Biochemist: How does a binder grip a surface where lysines and arginines surround exposed hydrophobic side chains? That is the problem posed by the ribonuclease P protein component from unclassified Enterobacteriaceae.

The target is: MIHLNFCKKKRLLSSNFNSIFNNPYRKSNEYYTILSKKNILQYSRLGIIIPKKNIYKAYIRNKIKRIIRECFRLNQYKLPVRDFIVILIKKNIININYINIKKYLKKLWNLY

The starting nanobody is: QVQLQESGGGLVQPGSSLRLSCAASGFTDDVFMMHWVRQAPGKGPEWVSSIELDDDDTNYATSVKGRFSISRDNPSKTLYLQMNSLRPEDSAVYYCAANAITQDSSNVRIRYYRGQGTQVTVSS

Here is the predicted structure of the unmutated complex.
Amino acid sequence: MIHLNFCKKKRLLSSNFNSIFNNPYRKSNEYYTILSKKNILQYSRLGIIIPKKNIYKAYIRNKIKRIIRECFRLNQYKLPVRDFIVILIKKNIININYINIKKYLKKLWNLY
Amino acid sequence: QVQLQESGGGLVQPGSSLRLSCAASGFTDDVFMMHWVRQAPGKGPEWVSSIELDDDDTNYATSVKGRFSISRDNPSKTLYLQMNSLRPEDSAVYYCAANAITQDSSNVRIRYYRGQGTQVTVSS
Repeated sequence: MIHLNFCKKKRLLSSNFNSIFNNPYRKSNEYYTILSKKNILQYSRLGIIIPKKNIYKAYIRNKIKRIIRECFRLNQYKLPVRDFIVILIKKNIININYINIKKYLKKLWNLY
Repeated sequence: QVQLQESGGGLVQPGSSLRLSCAASGFTDDVFMMHWVRQAPGKGPEWVSSIELDDDDTNYATSVKGRFSISRDNPSKTLYLQMNSLRPEDSAVYYCAANAITQDSSNVRIRYYRGQGTQVTVSS
């Protein structure tokens, strides 16, 4: 049975954020770096970092965060159970291409 | 030079309130999260609370939920911890901390900064 929910418990807590930064498993492409570590839960958790130097306007960062959460929600059934941090690393995005925002994230999720 | 300076600690009786402040300066990195961490004598560090700087989403340790409140003032780069209904077990050195990200090309580094701390003592 697949429940494609992304409730608040699946958000990575701030205390867990710092533990992942210490020697994480890492995958990257042009748009994203995804850091991860195993957890002891029955479900994955997600943290998101969008550097202001890469996306200046807060409302755009928040829109991209919603897209990343939705992509995670829809793909979580095929991912291993881990804590993940998704980082947008693509610099100098003047005109946001939301197709690419989704596409490059799906490419990384497919490598798990 | 990155600096985090805590203030507002002191000696108080159980049931009292205190408001901690943390002045943040010198960041050239992209700070995305700030925290309060405490350390009691003979114990390891304990995470207390965090705030995400984009949307002010807050999180708390279960031991302080409903009693403590984290907030910030973005123009002044100041982080706060309002501590209500203080208990003796809340006695600790309280540290302000921040996570920042730096990026060189596609290389990403996560940095952690912590202040010097401010003592909170709750004693009957």

Structural biologist: It has to accommodate both charged and nonpolar groups. All structures here are computed models, and the binding outcomes are predicted from them, not measured. Numbering is sequential along each chain, and each variant is compared with its parent, the best design so far.

Biochemist: Take I101V in CDR3, where isoleucine rests against target Ile49, Pro51 and Ile87. What happens?

Structural biologist: Predicted affinity is higher, and this becomes the parent. Valine keeps Ile49 and Pro51 but leaves Ile87. Binder Val31 gains a backbone hydrogen bond to target Lys52, and binder Glu52 a salt bridge to target Arg69, while binder Asn99 loses its bond to target Asn18. The smaller side chain may let the loops settle differently.

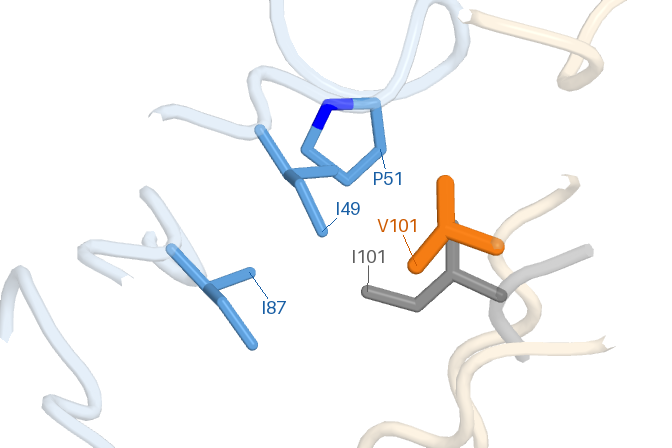
I101V beside target Ile49, Pro51 and Ile87, with the old side chain gray, the new one orange and target residues blue. Throughout, dashed lines are the polar contacts of just the one model drawn; the text goes by what most predictions agree on, which may be fewer bonds.

Biochemist: And I110T? This CDR3 isoleucine touches target Phe21, Ile49 and Ile85.

Structural biologist: It is predicted to bind more weakly, so the parent stays. Threonine retains only Phe21, and in this parent the lost hydrophobic contact apparently goes uncompensated.

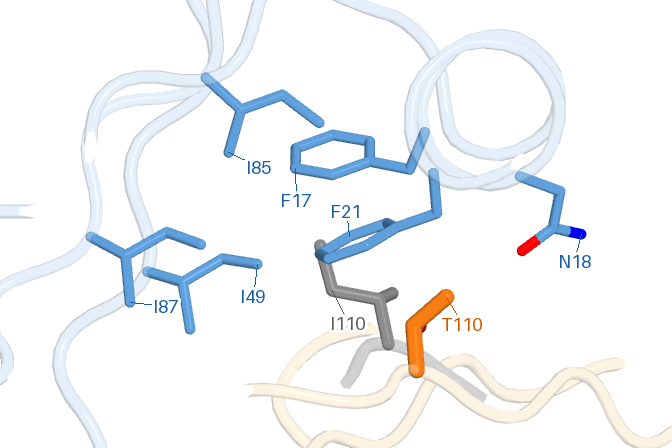
I110T near target Phe21, Ile49 and Ile85.

Biochemist: What about S106L, where the CDR3 serine grazes target Thr33 and Ile89?

Structural biologist: Predicted affinity is about the same, and it is not kept. Leucine only brushes Ile89, so it probably buries little of its added surface.

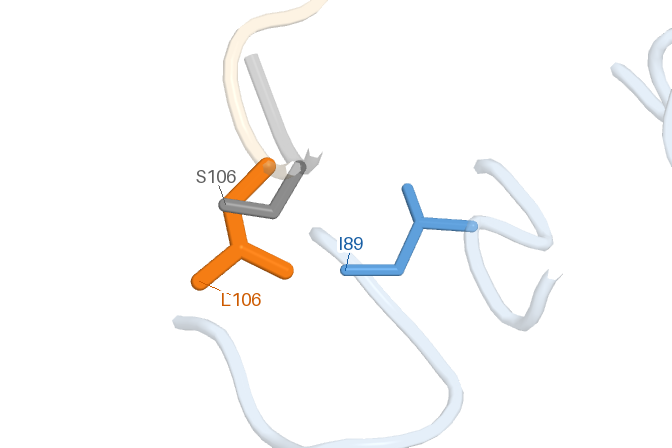
S106L beside target Ile89.

Biochemist: Consider M33A, N99Q and I110T together. Met33 in CDR1 contacts target Phe17, Asn99 in CDR3 skims target Ser14 and Phe17, and Ile110 meets the hydrophobic patch around target Phe21.

Structural biologist: The variant is superior by the score and becomes the parent. Gln99 lies against target Ser14 and hydrogen-bonds to its backbone and to Asn18. Ala33 hardly reaches Ser14, Thr110 keeps Phe21, and binder His35 and Trp47 gain contact with target Ser15. Glutamine's reach may help, but this variant cannot apportion credit.

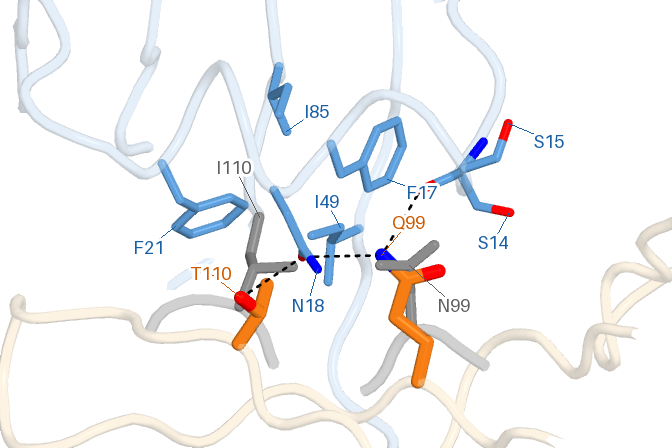
I110T and N99Q near target Ser14, Asn18 and Phe21.

Biochemist: What does S105G do? That CDR3 serine has only a glancing contact with target Lys91.

Structural biologist: It is predicted to improve binding and is carried forward. Glycine merely brushes target Ile89, but the backbone of neighboring Ser106 now bonds to target Thr33, while binder Gln99 loses its bond to Asn18. Glycine's backbone freedom may let the loop fit more closely.

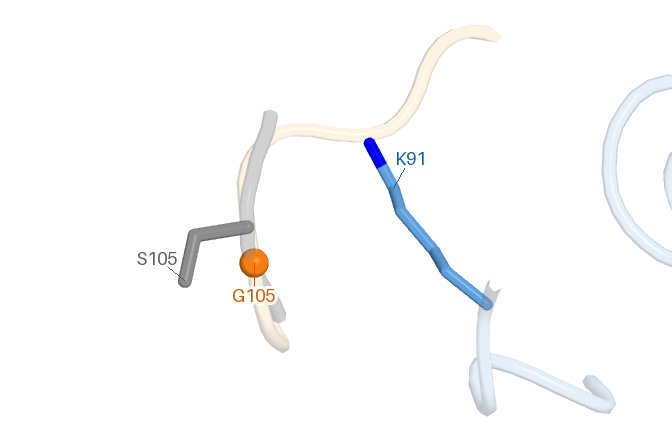
S105G beside target Lys91.

Biochemist: How about V31P, D54Y and Q99N? Val31 in CDR1 bonds through its backbone to target Lys52, and Gln99 bonds to target Ser14. Asp54 in CDR2 forms salt bridges with target Arg61 and Lys65, and its backbone bonds to Asn62.

Structural biologist: Predicted affinity is far lower. Pro31 has no stable contact, Tyr54 moves to target Ile50, Pro51 and Lys52, and Asn99 bonds to target Asn18 instead. Proline lacks a backbone NH and tyrosine lacks the charge, so several losses could contribute.

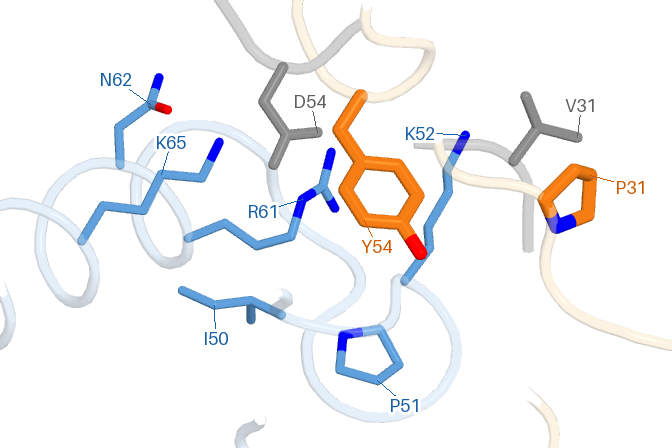
D54Y and V31P near target Lys52, Arg61 and Lys65.

Biochemist: And H35Q, E52Q and N107Y? Binder His35 sits against target Ser14 and Ser15, Glu52 hydrogen-bonds to Ser14, and Asn107 just reaches target Arg26.

Structural biologist: That combination is inferior by the score. Gln35 bonds to the Ser14 backbone and Tyr107 to Arg26, but Gln52 scarcely meets Ser14. Binder backbone bonds to target Lys52, Asn62 and Thr33 disappear, which may outweigh the gains.

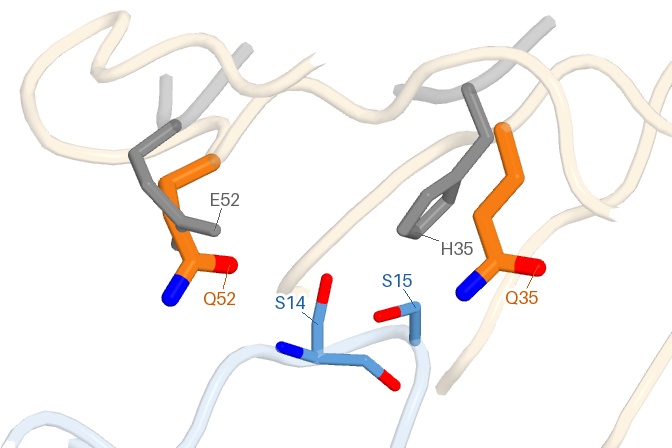
H35Q and E52Q beside target Ser14 and Ser15.

Biochemist: What of D30W? This CDR1 aspartate touches target Pro51 and bonds to the backbone of Lys52 and Lys53.

Structural biologist: It is predicted to bind much more weakly. Tryptophan lies against Pro51 and Lys52 without those bonds, and binder Val31 loses its bond too. A carboxylate can accept hydrogen bonds from backbone NH groups, a role that aromatic bulk apparently cannot replace.

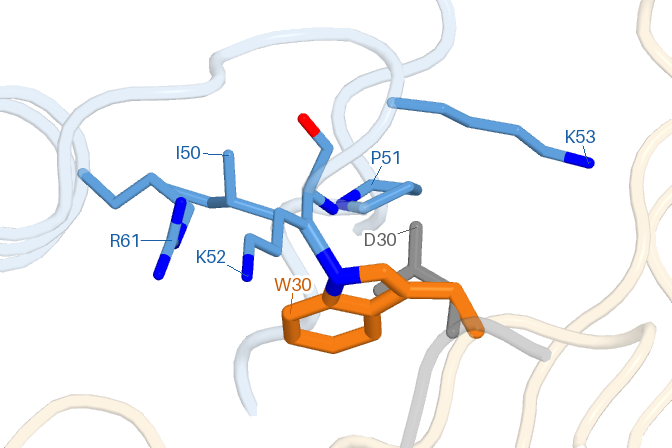
D30W beside target Pro51, Lys52 and Lys53.

Biochemist: And Y112F, where the CDR3 tyrosine lightly touches target Asn18?

Structural biologist: Predicted binding is essentially unchanged, so tyrosine stays. Phenylalanine rests against Asn18, suggesting that the hydroxyl matters little.

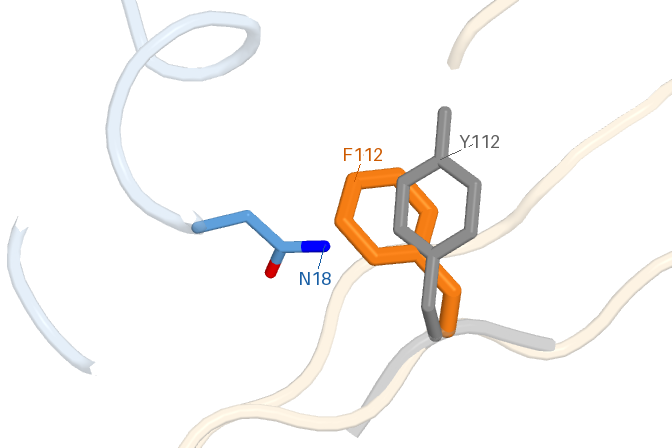
Y112F beside target Asn18.

Biochemist: Suppose D57E, Q99R and T110I come together. Asp57 in CDR2 grazes target Lys8 and Arg11, Gln99 holds target Ser14, and Thr110 touches target Phe21 and, in this parent, bonds to Asn18.

Structural biologist: They are predicted to impair binding greatly. Yet Glu57 forms a salt bridge with Arg11, Arg99 bonds to the Ser14 backbone and Asn18, and Ile110 meets target Phe17, Phe21 and Ile49. Binder Ser106 loses its bond to Thr33, but the contacts hardly explain so large a drop. Arginine may be unwelcome against such a basic protein.

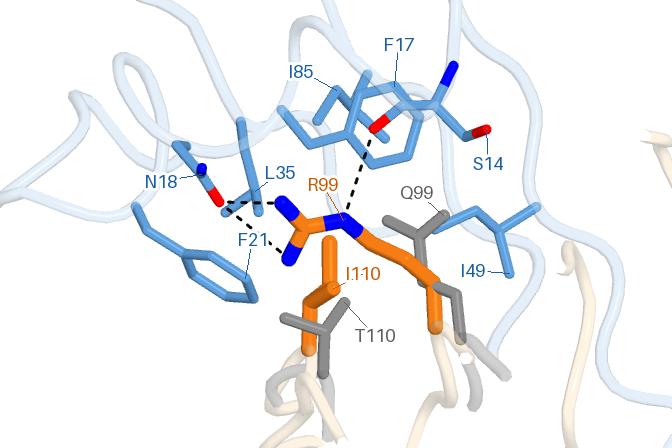
Q99R and T110I near target Ser14, Phe17, Asn18 and Phe21.

Biochemist: What about Q99N alone, replacing the glutamine that bonds to the backbone of target Ser14?

Structural biologist: Predicted affinity is lower. Asparagine bonds to target Asn18 but gives up Ser14, and binder Thr110 loses its own bond to Asn18. Glutamine's extra methylene probably puts the amide within reach of that backbone.

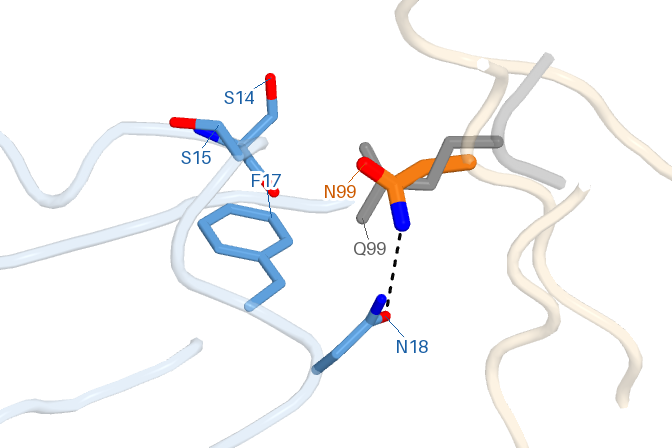
Q99N near target Ser14 and Asn18.

Biochemist: And D57G, removing the aspartate at the fringe of target Lys8 and Arg11?

Structural biologist: It is about level by the score and is not adopted. Glycine makes no lasting contact, so the aspartate seems to contribute little in this parent.

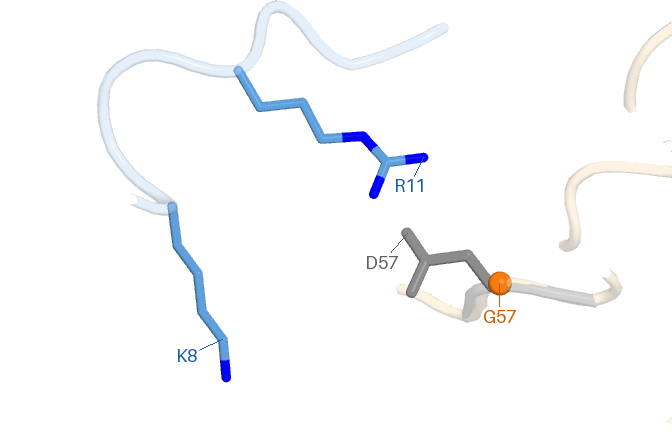
D57G near target Lys8 and Arg11.

Biochemist: How does D54E fare? The aspartate pairs with target Arg61 and Lys65.

Structural biologist: It is predicted to bind more weakly. Glutamate keeps Arg61 but loses Lys65 and the backbone bond to target Asn62, and binder Val31 releases target Lys52. With charge preserved, side-chain length is the likely cause.

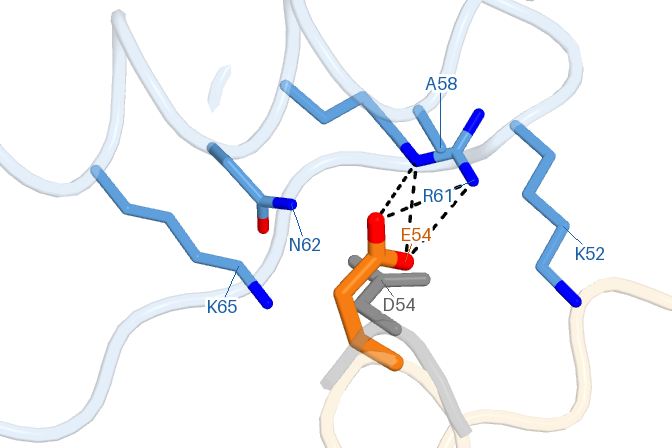
D54E beside target Arg61, Asn62 and Lys65.

Biochemist: What about N59I in CDR2, where asparagine leans on target Leu13?

Structural biologist: Predicted affinity is much lower. Isoleucine keeps Leu13 and adds target Arg11, so the contacts do not account for the result.

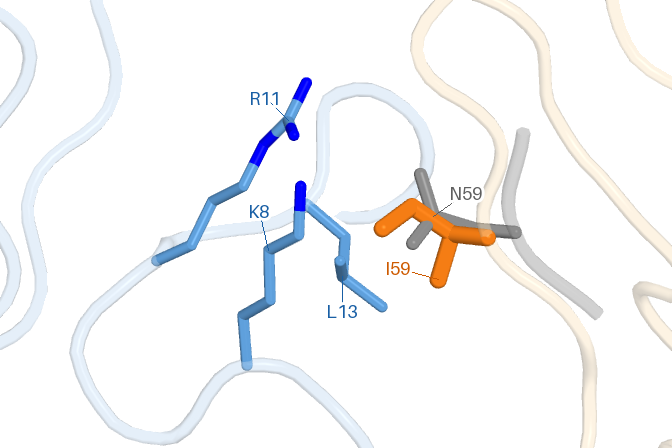
N59I near target Arg11 and Leu13.

Biochemist: And Q103Y? This CDR3 glutamine bonds to target Asn54 and the backbone of Ile89, and also rests on Ile89.

Structural biologist: The variant is far inferior by the score. Tyrosine only skims target Lys53 and Ile89, and binder Ser106 loses its bond to Thr33. Glutamine's amide can both donate and accept hydrogen bonds, and a rigid ring probably cannot reproduce its bridge between these target loops.

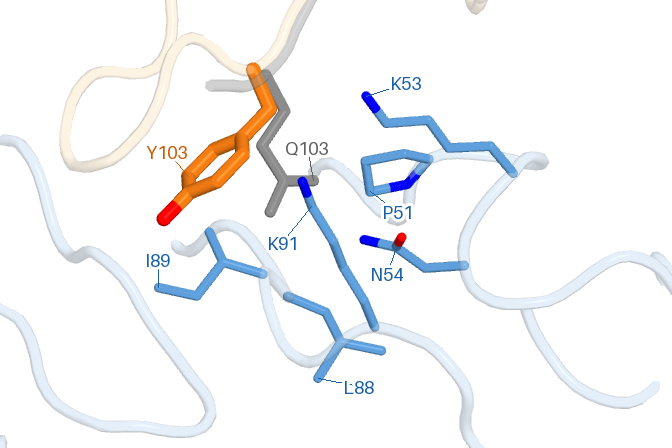
Q103Y near target Lys53, Asn54 and Ile89.

Biochemist: What does T110I do alone, given threonine's contacts with target Asn18 and Phe21?

Structural biologist: Predicted affinity is similar, and threonine remains. Isoleucine touches target Phe17 and Phe21, apparently trading a hydrogen bond for comparable packing. Isoleucine is preferred in the earlier parent, so the choice seems to depend on the surrounding residues.

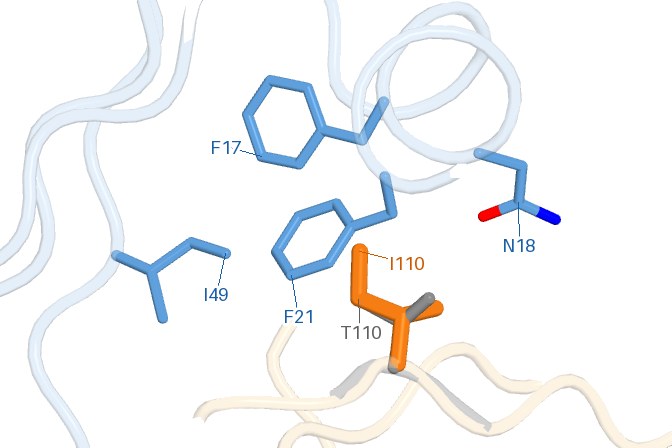
T110I beside target Phe17, Asn18 and Phe21.

Biochemist: Consider D54Y, Q99N and S106K. Asp54 pairs with target Arg61 and Lys65, Gln99 holds target Ser14, and the Ser106 backbone bonds to target Thr33.

Structural biologist: This is predicted to bind far more weakly, and all those interactions go. Tyr54 shifts to target Ile49, Ile50 and Lys52, Asn99 bonds to target Asn18, and Lys106 lies on target Ile89. Q99N is unfavorable alone, and the lost salt bridges plausibly add to the cost.

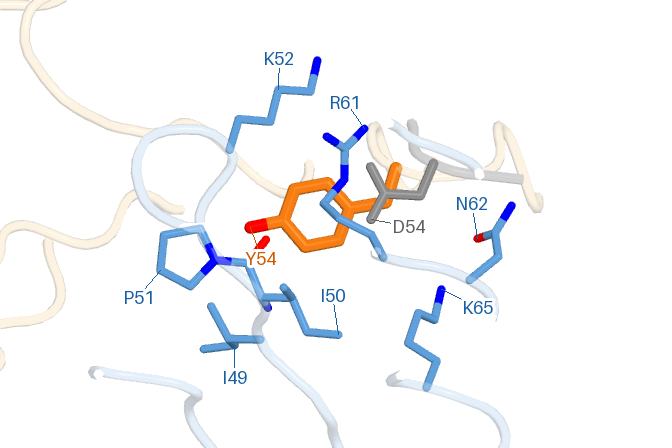
D54Y near target Ile49, Ile50, Lys52, Arg61 and Lys65.

Biochemist: What about T58R, V101I and S106R? Thr58 in CDR2 brushes target Lys8, Val101 touches target Ile49 and Pro51, and Ser106 has its backbone bond to Thr33.

Structural biologist: Predicted binding hardly changes, so the parent stands. Arg58 finds no steady partner, and Ile101 adds target Phe21. Arg106 keeps Thr33, adds a backbone bond to target Arg26 and touches Ser28, Asn29 and Ile89. The extra contacts may be worth little, or the substitutions may offset one another.

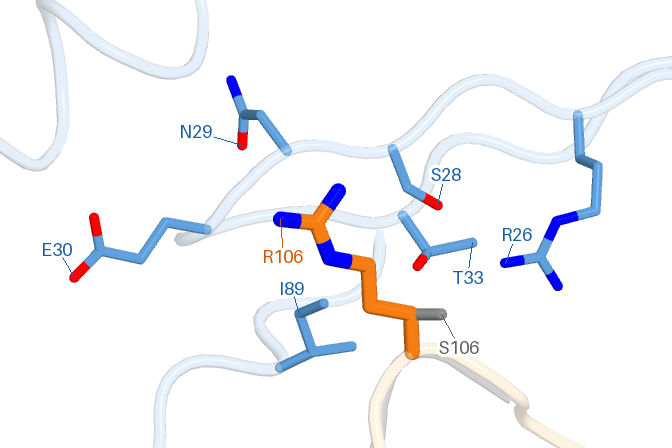
S106R near target Arg26, Ser28, Asn29, Thr33 and Ile89.

Biochemist: And D54Y by itself, replacing the partner of target Arg61 and Lys65?

Structural biologist: It is predicted to impair binding severely. Tyrosine lies against target Ile49 and Ile50 and bonds to the Ile50 backbone. Binder Asp55 takes over Lys65, while binder Val31 loses its bond to Lys52. The new contacts seem a poor substitute for a well-placed carboxylate.

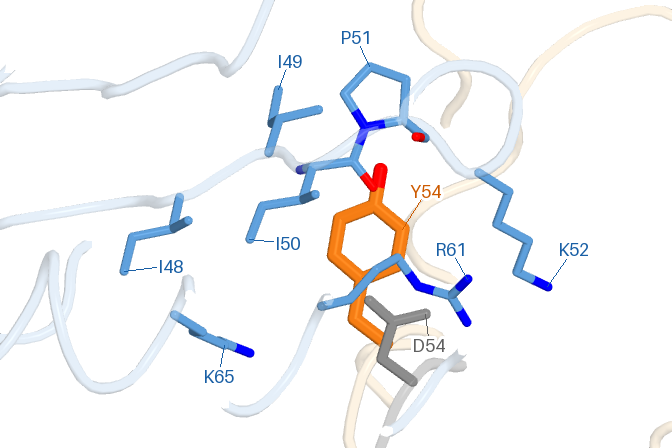
D54Y near target Ile49, Ile50, Arg61 and Lys65.

Biochemist: Which design comes out best overall?

Structural biologist: The one carrying M33A, N99Q, I101V, S105G and I110T. It is predicted to bind far more tightly than the starting nanobody, with a confidently modelled interface.

Its sequence is: QVQLQESGGGLVQPGSSLRLSCAASGFTDDVFAMHWVRQAPGKGPEWVSSIELDDDDTNYATSVKGRFSISRDNPSKTLYLQMNSLRPEDSAVYYCAAQAVTQDGSNVRTRYYRGQGTQVTVSS

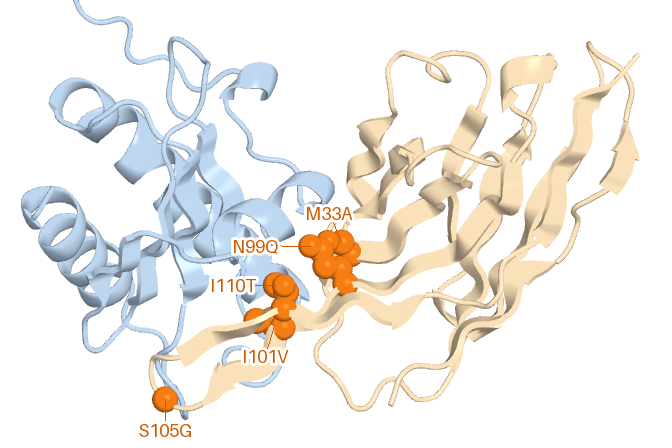
The final complex, with the target pale blue, the binder pale orange and side chains that differ from the start as orange spheres.

Biochemist: So what does this target want from a binder?

Structural biologist: The predictions favor precisely placed polar groups around a modest hydrophobic center. Binder Asp54 pairs with target Arg61 and Lys65, and binder Asp30 holds the backbone of target Lys52 and Lys53. Glutamine suits binder position 99, reaching target Ser14, and position 103, bridging target Asn54 and Ile89.

Between them, binder Phe32, Val101, Val108 and Thr110 cover target Phe17, Phe21, Ile49, Pro51 and Ile87, with isoleucine about as good at 110 in the final setting. Glycine is favored at binder position 105, probably for loop shape, and asparagine over isoleucine at 59, for unclear reasons. Positions 57, 106 and 112 tolerate the single substitutions tried.

The predictions argue against aromatic replacements at binder positions 30, 54 and 103, and against even lengthening Asp54 or shortening Gln99. They favor preserving these hydrogen bonds and salt bridges over simply adding contact.